An antibody Fv against Pseudomonas HslU

The target was the ATP-binding subunit HslU (LapA) of the Pseudomonas Hsl protease, or possibly one domain of it: MSKIASPVSQARDSYELVGRRIQRLIAAPGVQKVQVVTVARNDDESPEAWQQVLQEIEDTSGVRMERLESGAVRIGWREYCEA

The starting Fv was: VH: EVQLVESGGGLVQPGGSLRLSCEASEISFGFYGMNWVRQAPGKGLEWVSIINLFSFTEYADSVKGRFTISRDNSKNTMYLQMNSLRAEDTAVYYCARSEFPGLLDFWGQGTLVTVSS VL: QSVLTQPPSVSAAPGQKVTISCSGSSSNIGDFYVSWYQQLPGTAPKLLIYDNDERPSGIPDRFSGSKSGTSATLGITGLQTGDEADYYCGTYDYIDLYSVFGGGTKLTVL

Modelled complex:
Amino acid sequence: MSKIASPVSQARDSYELVGRRIQRLIAAPGVQKVQVVTVARNDDESPEAWQQVLQEIEDTSGVRMERLESGAVRIGWREYCEA
Amino acid sequence: EVQLVESGGGLVQPGGSLRLSCEASEISFGFYGMNWVRQAPGKGLEWVSIINLFSFTEYADSVKGRFTISRDNSKNTMYLQMNSLRAEDTAVYYCARSEFPGLLDFWGQGTLVTVSS
Amino acid sequence: QSVLTQPPSVSAAPGQKVTISCSGSSSNIGDFYVSWYQQLPGTAPKLLIYDNDERPSGIPDRFSGSKSGTSATLGITGLQTGDEADYYCGTYDYIDLYSVFGGGTKLTVL
């Protein structure tokens, strides 16, 4: 009988899946050239994991985050965030 | 001009630990990321690890679980904590800056790590 | 973690042209930019070509790069004895988020 992962393990896996998806989008060549990306939560992603990942990105120095009316977020860094 | 200076290499026994440092002069760590790349004697380059602008980290499978990359932006310094060292970890370790993912535009001169019994 | 495939060595006479190939996959060279690095004997690598075919300031135009499909090529014309070095291609897998190098090519100028 296979076991269902524990709530702590499921939360960690959900967090890592969202985090890696966002990092993949950020790493794309076109995004790196303009240093801004708009991302939204996928329907199959935990809302809690989504909020945790966004909070950690927002807490990063040199990053700006804008909540859009659709619920998506715009994440910008470096030249996009000209102070 | 950008200069990267590695330090902390040396001779260590198998199973031991070592911490490498990479200090950047003239430029903050505001670029995409900082990497460790190693080169075993007489061999090619092997990418080891990255820490990026967002503090996201990745590791080569060969070191995952044993090495930890970190940084202190206030000191413009990156670190590589190497635990459970093996003979196959013997290499010159370079720090290298990524302007963009996969583009290593500045390299340090390297620090030698020798793992020998 | 994969390694890009390069010939182990190439050689040519001074003044001649040489090409160095780099073979990868759709998840790395096929989808991402290629860089080339020169490592002179006893020194650290340095960036030679980026974004498949761009030269950093200070790199002469006899060094060139190109990419087609899942392969990349470094071209060096007007070979000089000072070009004897190891040459590495490198790229990124932005889907799986790792950097990868070729095995390196030793260039000998006869």

The site was largely helical. In the starting complex, heavy F54 of CDR-H2 lay against a hydrophobic patch of target I26, I57, V63 and W77, while CDR-H3 met target Q32 and light-chain aromatics surrounded target P29. Salt bridges joined heavy E58, heavy E99 and light D51 to target R20, R78 and K33, respectively. Numbering runs sequentially along each chain, following no antibody scheme. All structures and binding effects here are model predictions, and experiments might show otherwise.

Each mutant was made from the best design so far, the parent, and compared with it. With heavy E99->L in CDR-H3, predicted engagement of the target waned sharply. Leucine could not replace the salt bridge to target R78, and the mutant could not be placed reliably on the target.

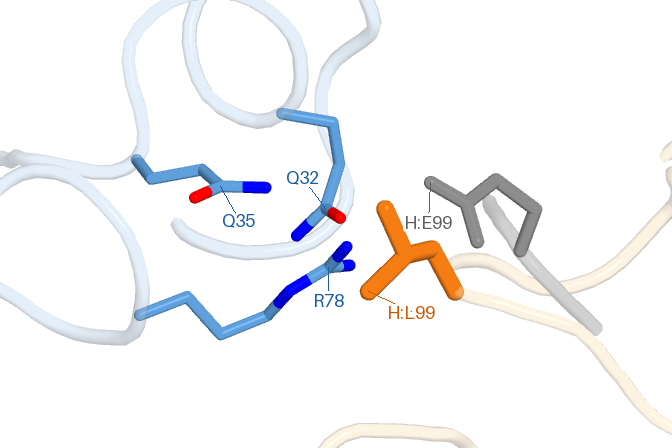
Heavy E99->L is laid onto the parent's pose near target Q32, Q35 and R78, with the old side chain gray, the new one orange and target residues blue. Each close-up shows one of several predicted models, with close polar atoms joined by dashes; only those that persist from model to model count as bonds in the text.

For heavy E99->G, the prediction was much worse binding. Again there was no dependable pose. Since both a hydrophobic side chain and none at all fared badly, the carboxylate probably helped position the starting Fv, and glutamate stayed.

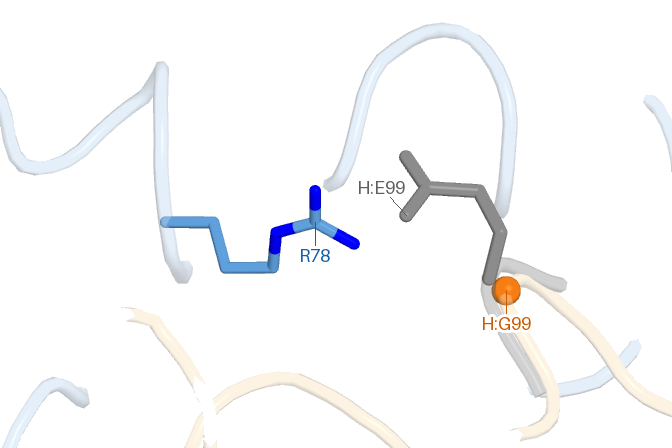
Heavy E99->G is laid onto the parent's pose beside target R78.

The interface of heavy F29->N, in CDR-H1, was predicted to be better than the parent's. Neither residue touched the target consistently. Heavy F31 gained a backbone hydrogen bond to target R78, but the heavy E99 salt bridge and some packing disappeared, so the contacts did not readily explain the gain. This mutant became the parent.

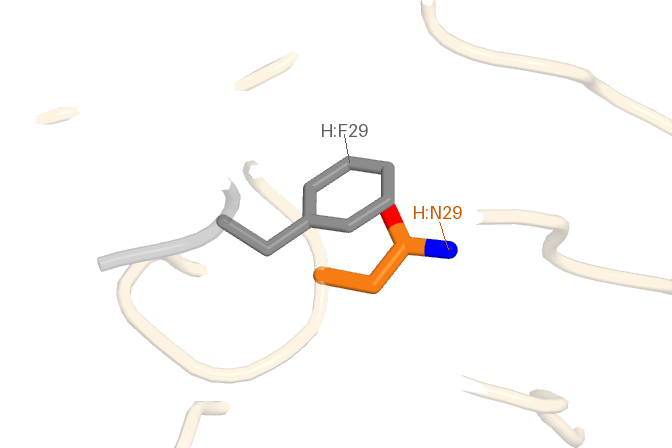
Heavy F29->N is shown with no target residue close enough to draw.

Heavy P101->A in CDR-H3 greatly weakened modelled engagement. Proline had rested against target Q32, which alanine only grazed. The Fv shifted, parting heavy L53 from target W77 and heavy F54 from target I26. The proline ring may have held the loop in shape.

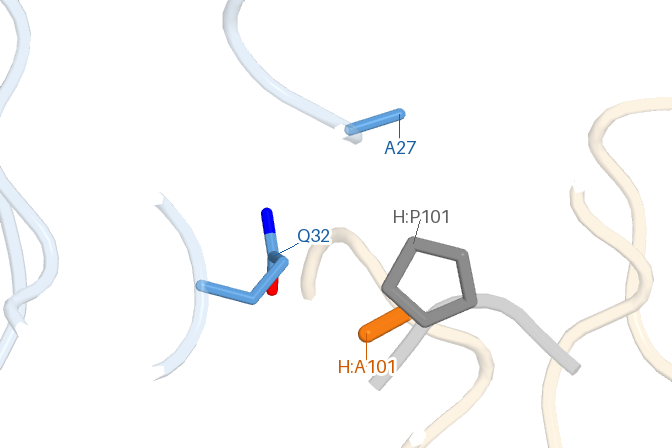
Heavy P101->A is shown with target A27 and Q32.

On heavy F56->L in CDR-H2, the computed call was far worse. Phenylalanine had lain on target Q23, whereas leucine moved to target E16, G19 and R20. In the altered pose heavy F31 reached target I26 and V63 but lost its bond to R78, and heavy L53 and F54 gave up hydrophobic contacts. The trade was apparently a poor one.

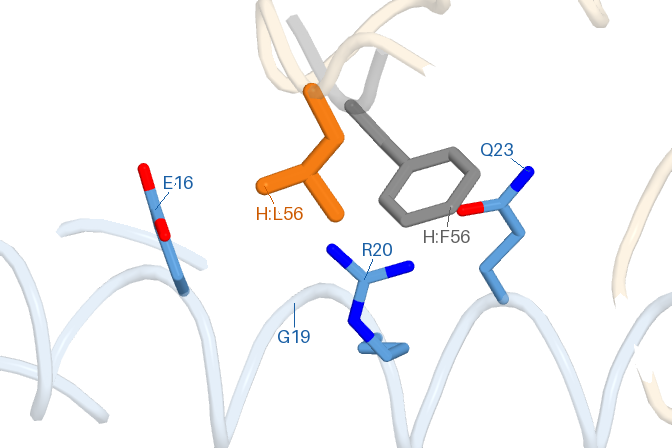
Heavy F56->L is shown with target E16, G19, R20 and Q23, the parent laid onto the new pose.

With heavy F100->P in CDR-H3, the predicted interface fell below the parent's. Packing against target Q32 dwindled to a glancing touch. The pose moved, letting heavy G30 bond to the backbone of target S61, but that seemingly did not offset losses at target W77 and R78.

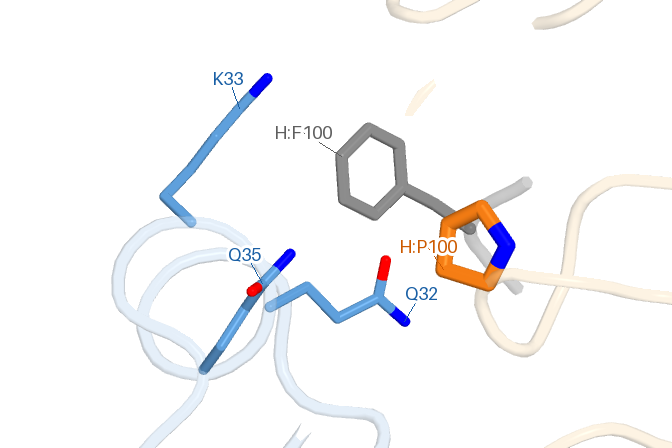
Heavy F100->P is shown with target Q32, K33 and Q35.

For heavy N52->W in CDR-H2, expected engagement dropped steeply. A hydrogen bond to target Q23 gave way to packing on the same residue. Heavy E99 recovered its salt bridge, but heavy F54 left target W77, suggesting that the bulky indole was hard to accommodate in this parent.

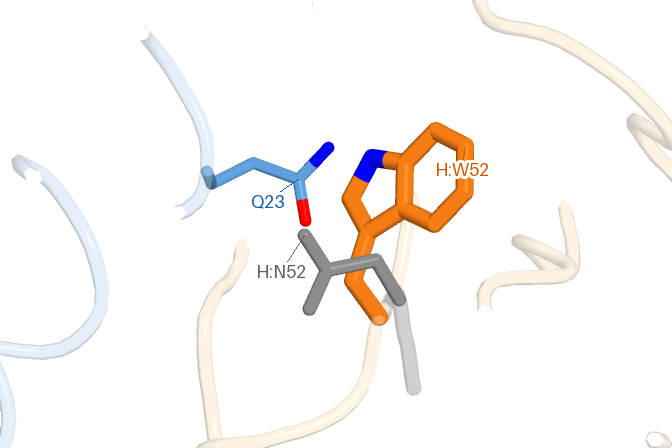
Heavy N52->W is shown with target Q23, the parent laid onto the new pose.

For heavy N52->W/F56->L/F100->P, the prediction was better binding. In a shifted pose, heavy W52 lay against target Q23 and I26, heavy L56 against target R20 and Q23, and heavy P100 against target Q32. CDR-H1 also settled in, with heavy N29 and G30 meeting target S61 and heavy F31 reaching target I26. Each change had been unfavorable alone, so they probably suited the new pose jointly, and none could be given the credit. All three were carried forward.

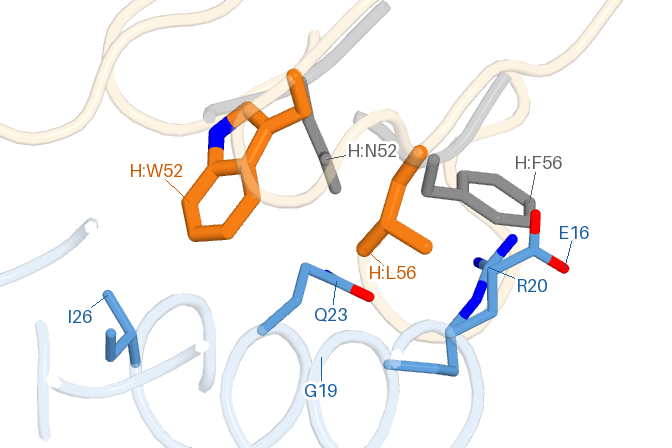
Heavy N52->W/F56->L is shown with target E16, G19, R20, Q23 and I26, the parent laid onto the new pose.

The modelled interface of light Y94->M, in CDR-L3, was worse than that of this new parent. Tyrosine had covered target A27, A28 and P29. Methionine kept only A27, and the backbone hydrogen bond moved from target Q23 to R24. A flat ring probably covered these small residues better than a flexible chain.

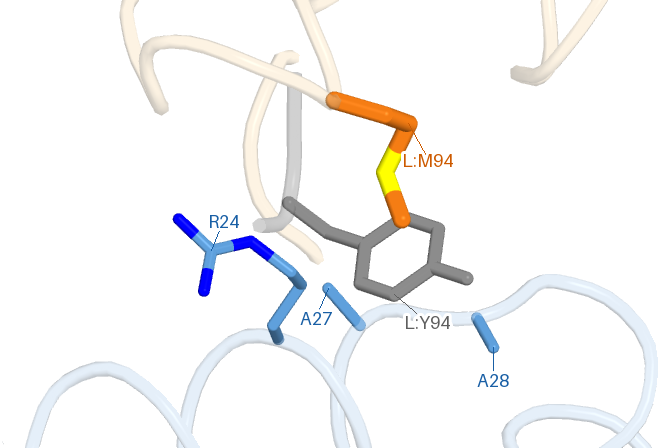
Light Y94->M is shown with target R24, A27 and A28, the parent laid onto the new pose.

With heavy L56->A, predicted engagement waned. Alanine still touched target R20 but no longer Q23, and heavy F54 lost its backbone hydrogen bond to target E56. A methyl group was presumably too short to span this face of the helix.

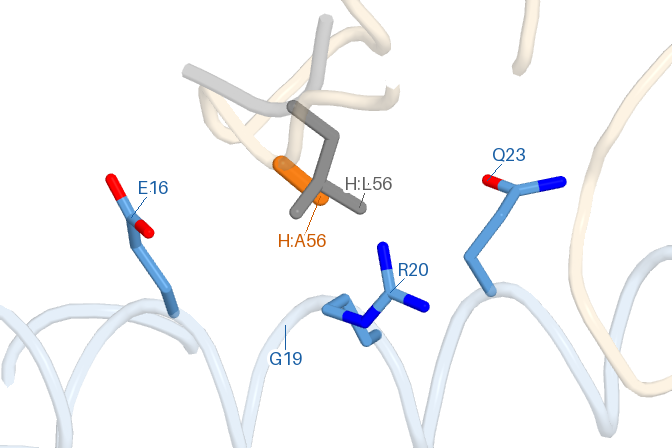
Heavy L56->A is shown with target E16, G19, R20 and Q23.

On the reversion heavy N29->F, the computed call was worse. By now asparagine was hydrogen-bonded to target S61 and nestled against S61 and G62, whereas phenylalanine found no lasting contact. The heavy G30 backbone bond went too, as did heavy F31 packing on target I57 and I75. A small polar residue seemed to help seat CDR-H1 on this target loop.

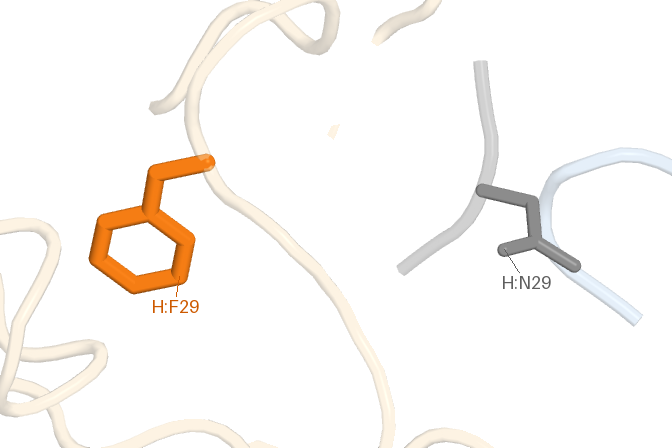
Heavy N29->F is shown with the parent laid onto the new pose and no target residue near enough to draw.

Heavy G30->N/heavy F54->W/light L97->Q gave a predicted interface far below the parent's. Heavy N30 lacked glycine's backbone bond to target S61. Heavy F54 had been lodged among target Y15, G19, I22, V53, E56 and I57, but tryptophan merely brushed that pocket. Light Q97 lost leucine's contact with target Q23, and the pose shifted. Crowding and lost hydrophobic packing were both plausible, but no single change could be blamed.

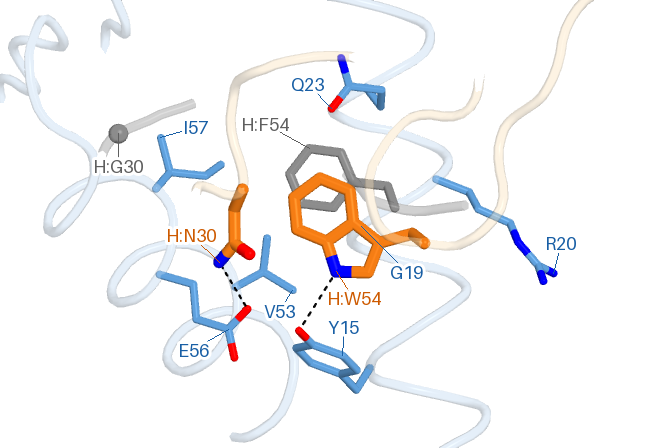
Heavy G30->N/F54->W is shown with target Y15, G19, R20, Q23, V53, E56 and I57, the parent laid onto the new pose.

With the reversion heavy L56->F, modelled engagement fell sharply. The ring kept target R20 and Q23 and even added G19, so the contacts did not explain the result. Phenylalanine had been preferred before heavy W52 and P100 arrived, which suggested that the best fit here depended on the rest of the binder.

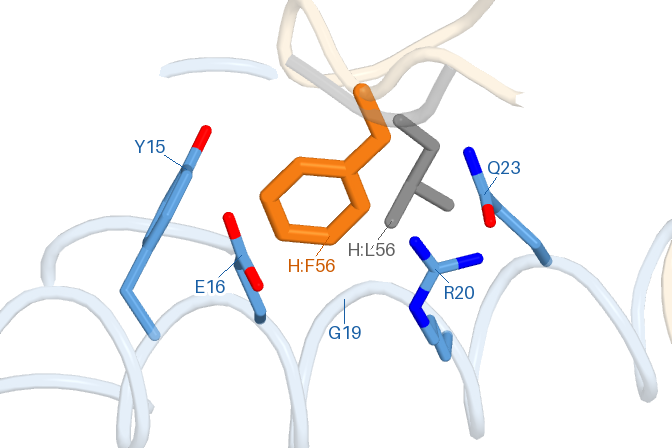
Heavy L56->F is shown with target Y15, E16, G19, R20 and Q23.

For heavy P100->Q, the prediction was weaker binding. Glutamine scarcely reached target Q32, where proline had rested, and packing of heavy N29 on target S61 and heavy F54 on target E56 was lost. Proline's rigidity may have suited this pose, though it had not helped the earlier parent.

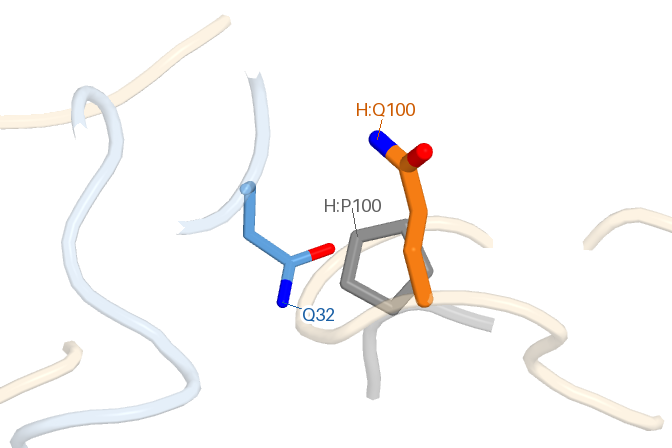
Heavy P100->Q is shown with target Q32.

The interface of heavy F54->M was expected to be worse than the parent's. Methionine retained most of the pocket contacts and the backbone bond to target E56, but missed target I22 and I57. It probably filled the space between the helices less fully. Heavy R97 also came close to target R78, a potentially repulsive pairing.

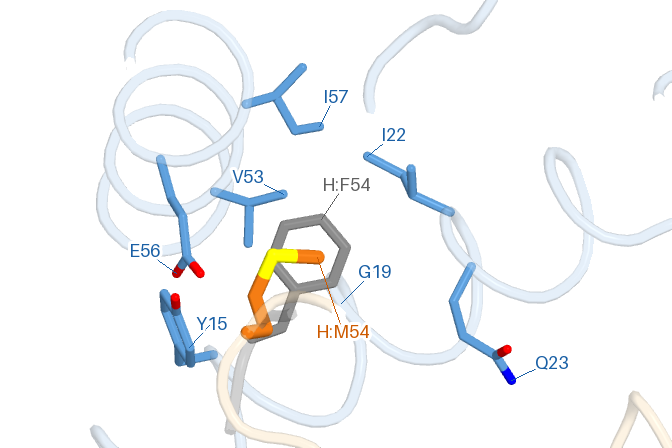
Heavy F54->M is shown with target Y15, G19, I22, Q23, V53, E56 and I57.

With heavy L53->T in CDR-H2, predicted engagement intensified. Leucine had leaned on target E56, whereas threonine sat against target T60. Heavy S55 and T57 gained hydrogen bonds to target R12, and heavy L56 reached target E16, although heavy F54 lost target I22 and its bond to E56. The smaller, polar residue may have let the loop reseat, and the change was kept.

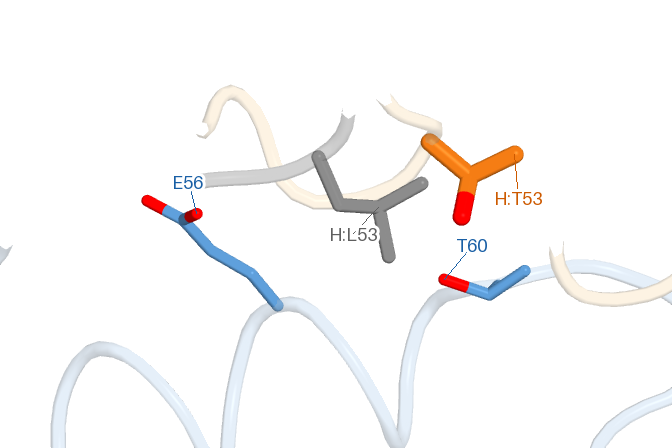
Heavy L53->T is shown with target E56 and T60.

The best design overall thus carried heavy F29->N/N52->W/L53->T/F56->L/F100->P, with the light chain unchanged. Its interface was confidently modelled and predicted to be far better than the starting one. Its sequence was: VH: EVQLVESGGGLVQPGGSLRLSCEASEISNGFYGMNWVRQAPGKGLEWVSIIWTFSLTEYADSVKGRFTISRDNSKNTMYLQMNSLRAEDTAVYYCARSEPPGLLDFWGQGTLVTVSS VL: QSVLTQPPSVSAAPGQKVTISCSGSSSNIGDFYVSWYQQLPGTAPKLLIYDNDERPSGIPDRFSGSKSGTSATLGITGLQTGDEADYYCGTYDYIDLYSVFGGGTKLTVL

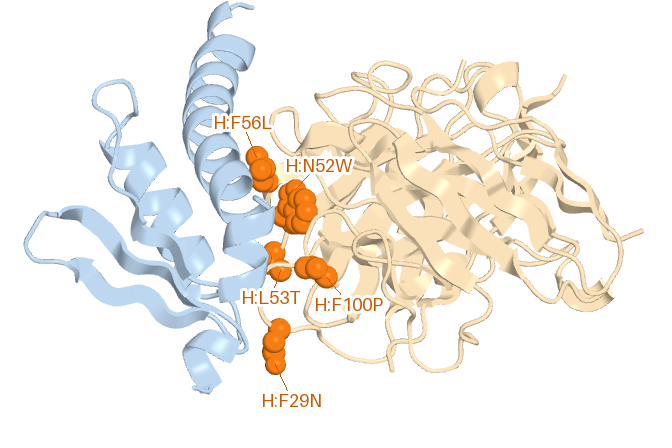
The final complex is shown with the target pale blue, the binder pale orange and side chains that differ from the start as orange spheres.

The predictions favored an aromatic core, with heavy F31 on target I26, I57, V63, I75 and W77, and heavy F54 between the helices bearing target G19 and V53. Beside it they favored small residues: heavy N29 and G30 bonding to target S61, and heavy T53 against target T60. Heavy W52 and L56 over target Q23 were preferred as a set with heavy P100. Heavy P101 served best near target Q32, and the ring of light Y94 over target A27 to P29. Acidic side chains at heavy 58, heavy 99 and light 51 met target R20, R78 and K33, though only heavy 99 was varied.

The predictions argued against removing that glutamate or either CDR-H3 proline, trading the rings at heavy 54 or light 94 for methionine, restoring phenylalanine at heavy 29, or moving to a smaller or larger residue at heavy 56 once the set was in place. They also disfavored introducing any member of that set alone.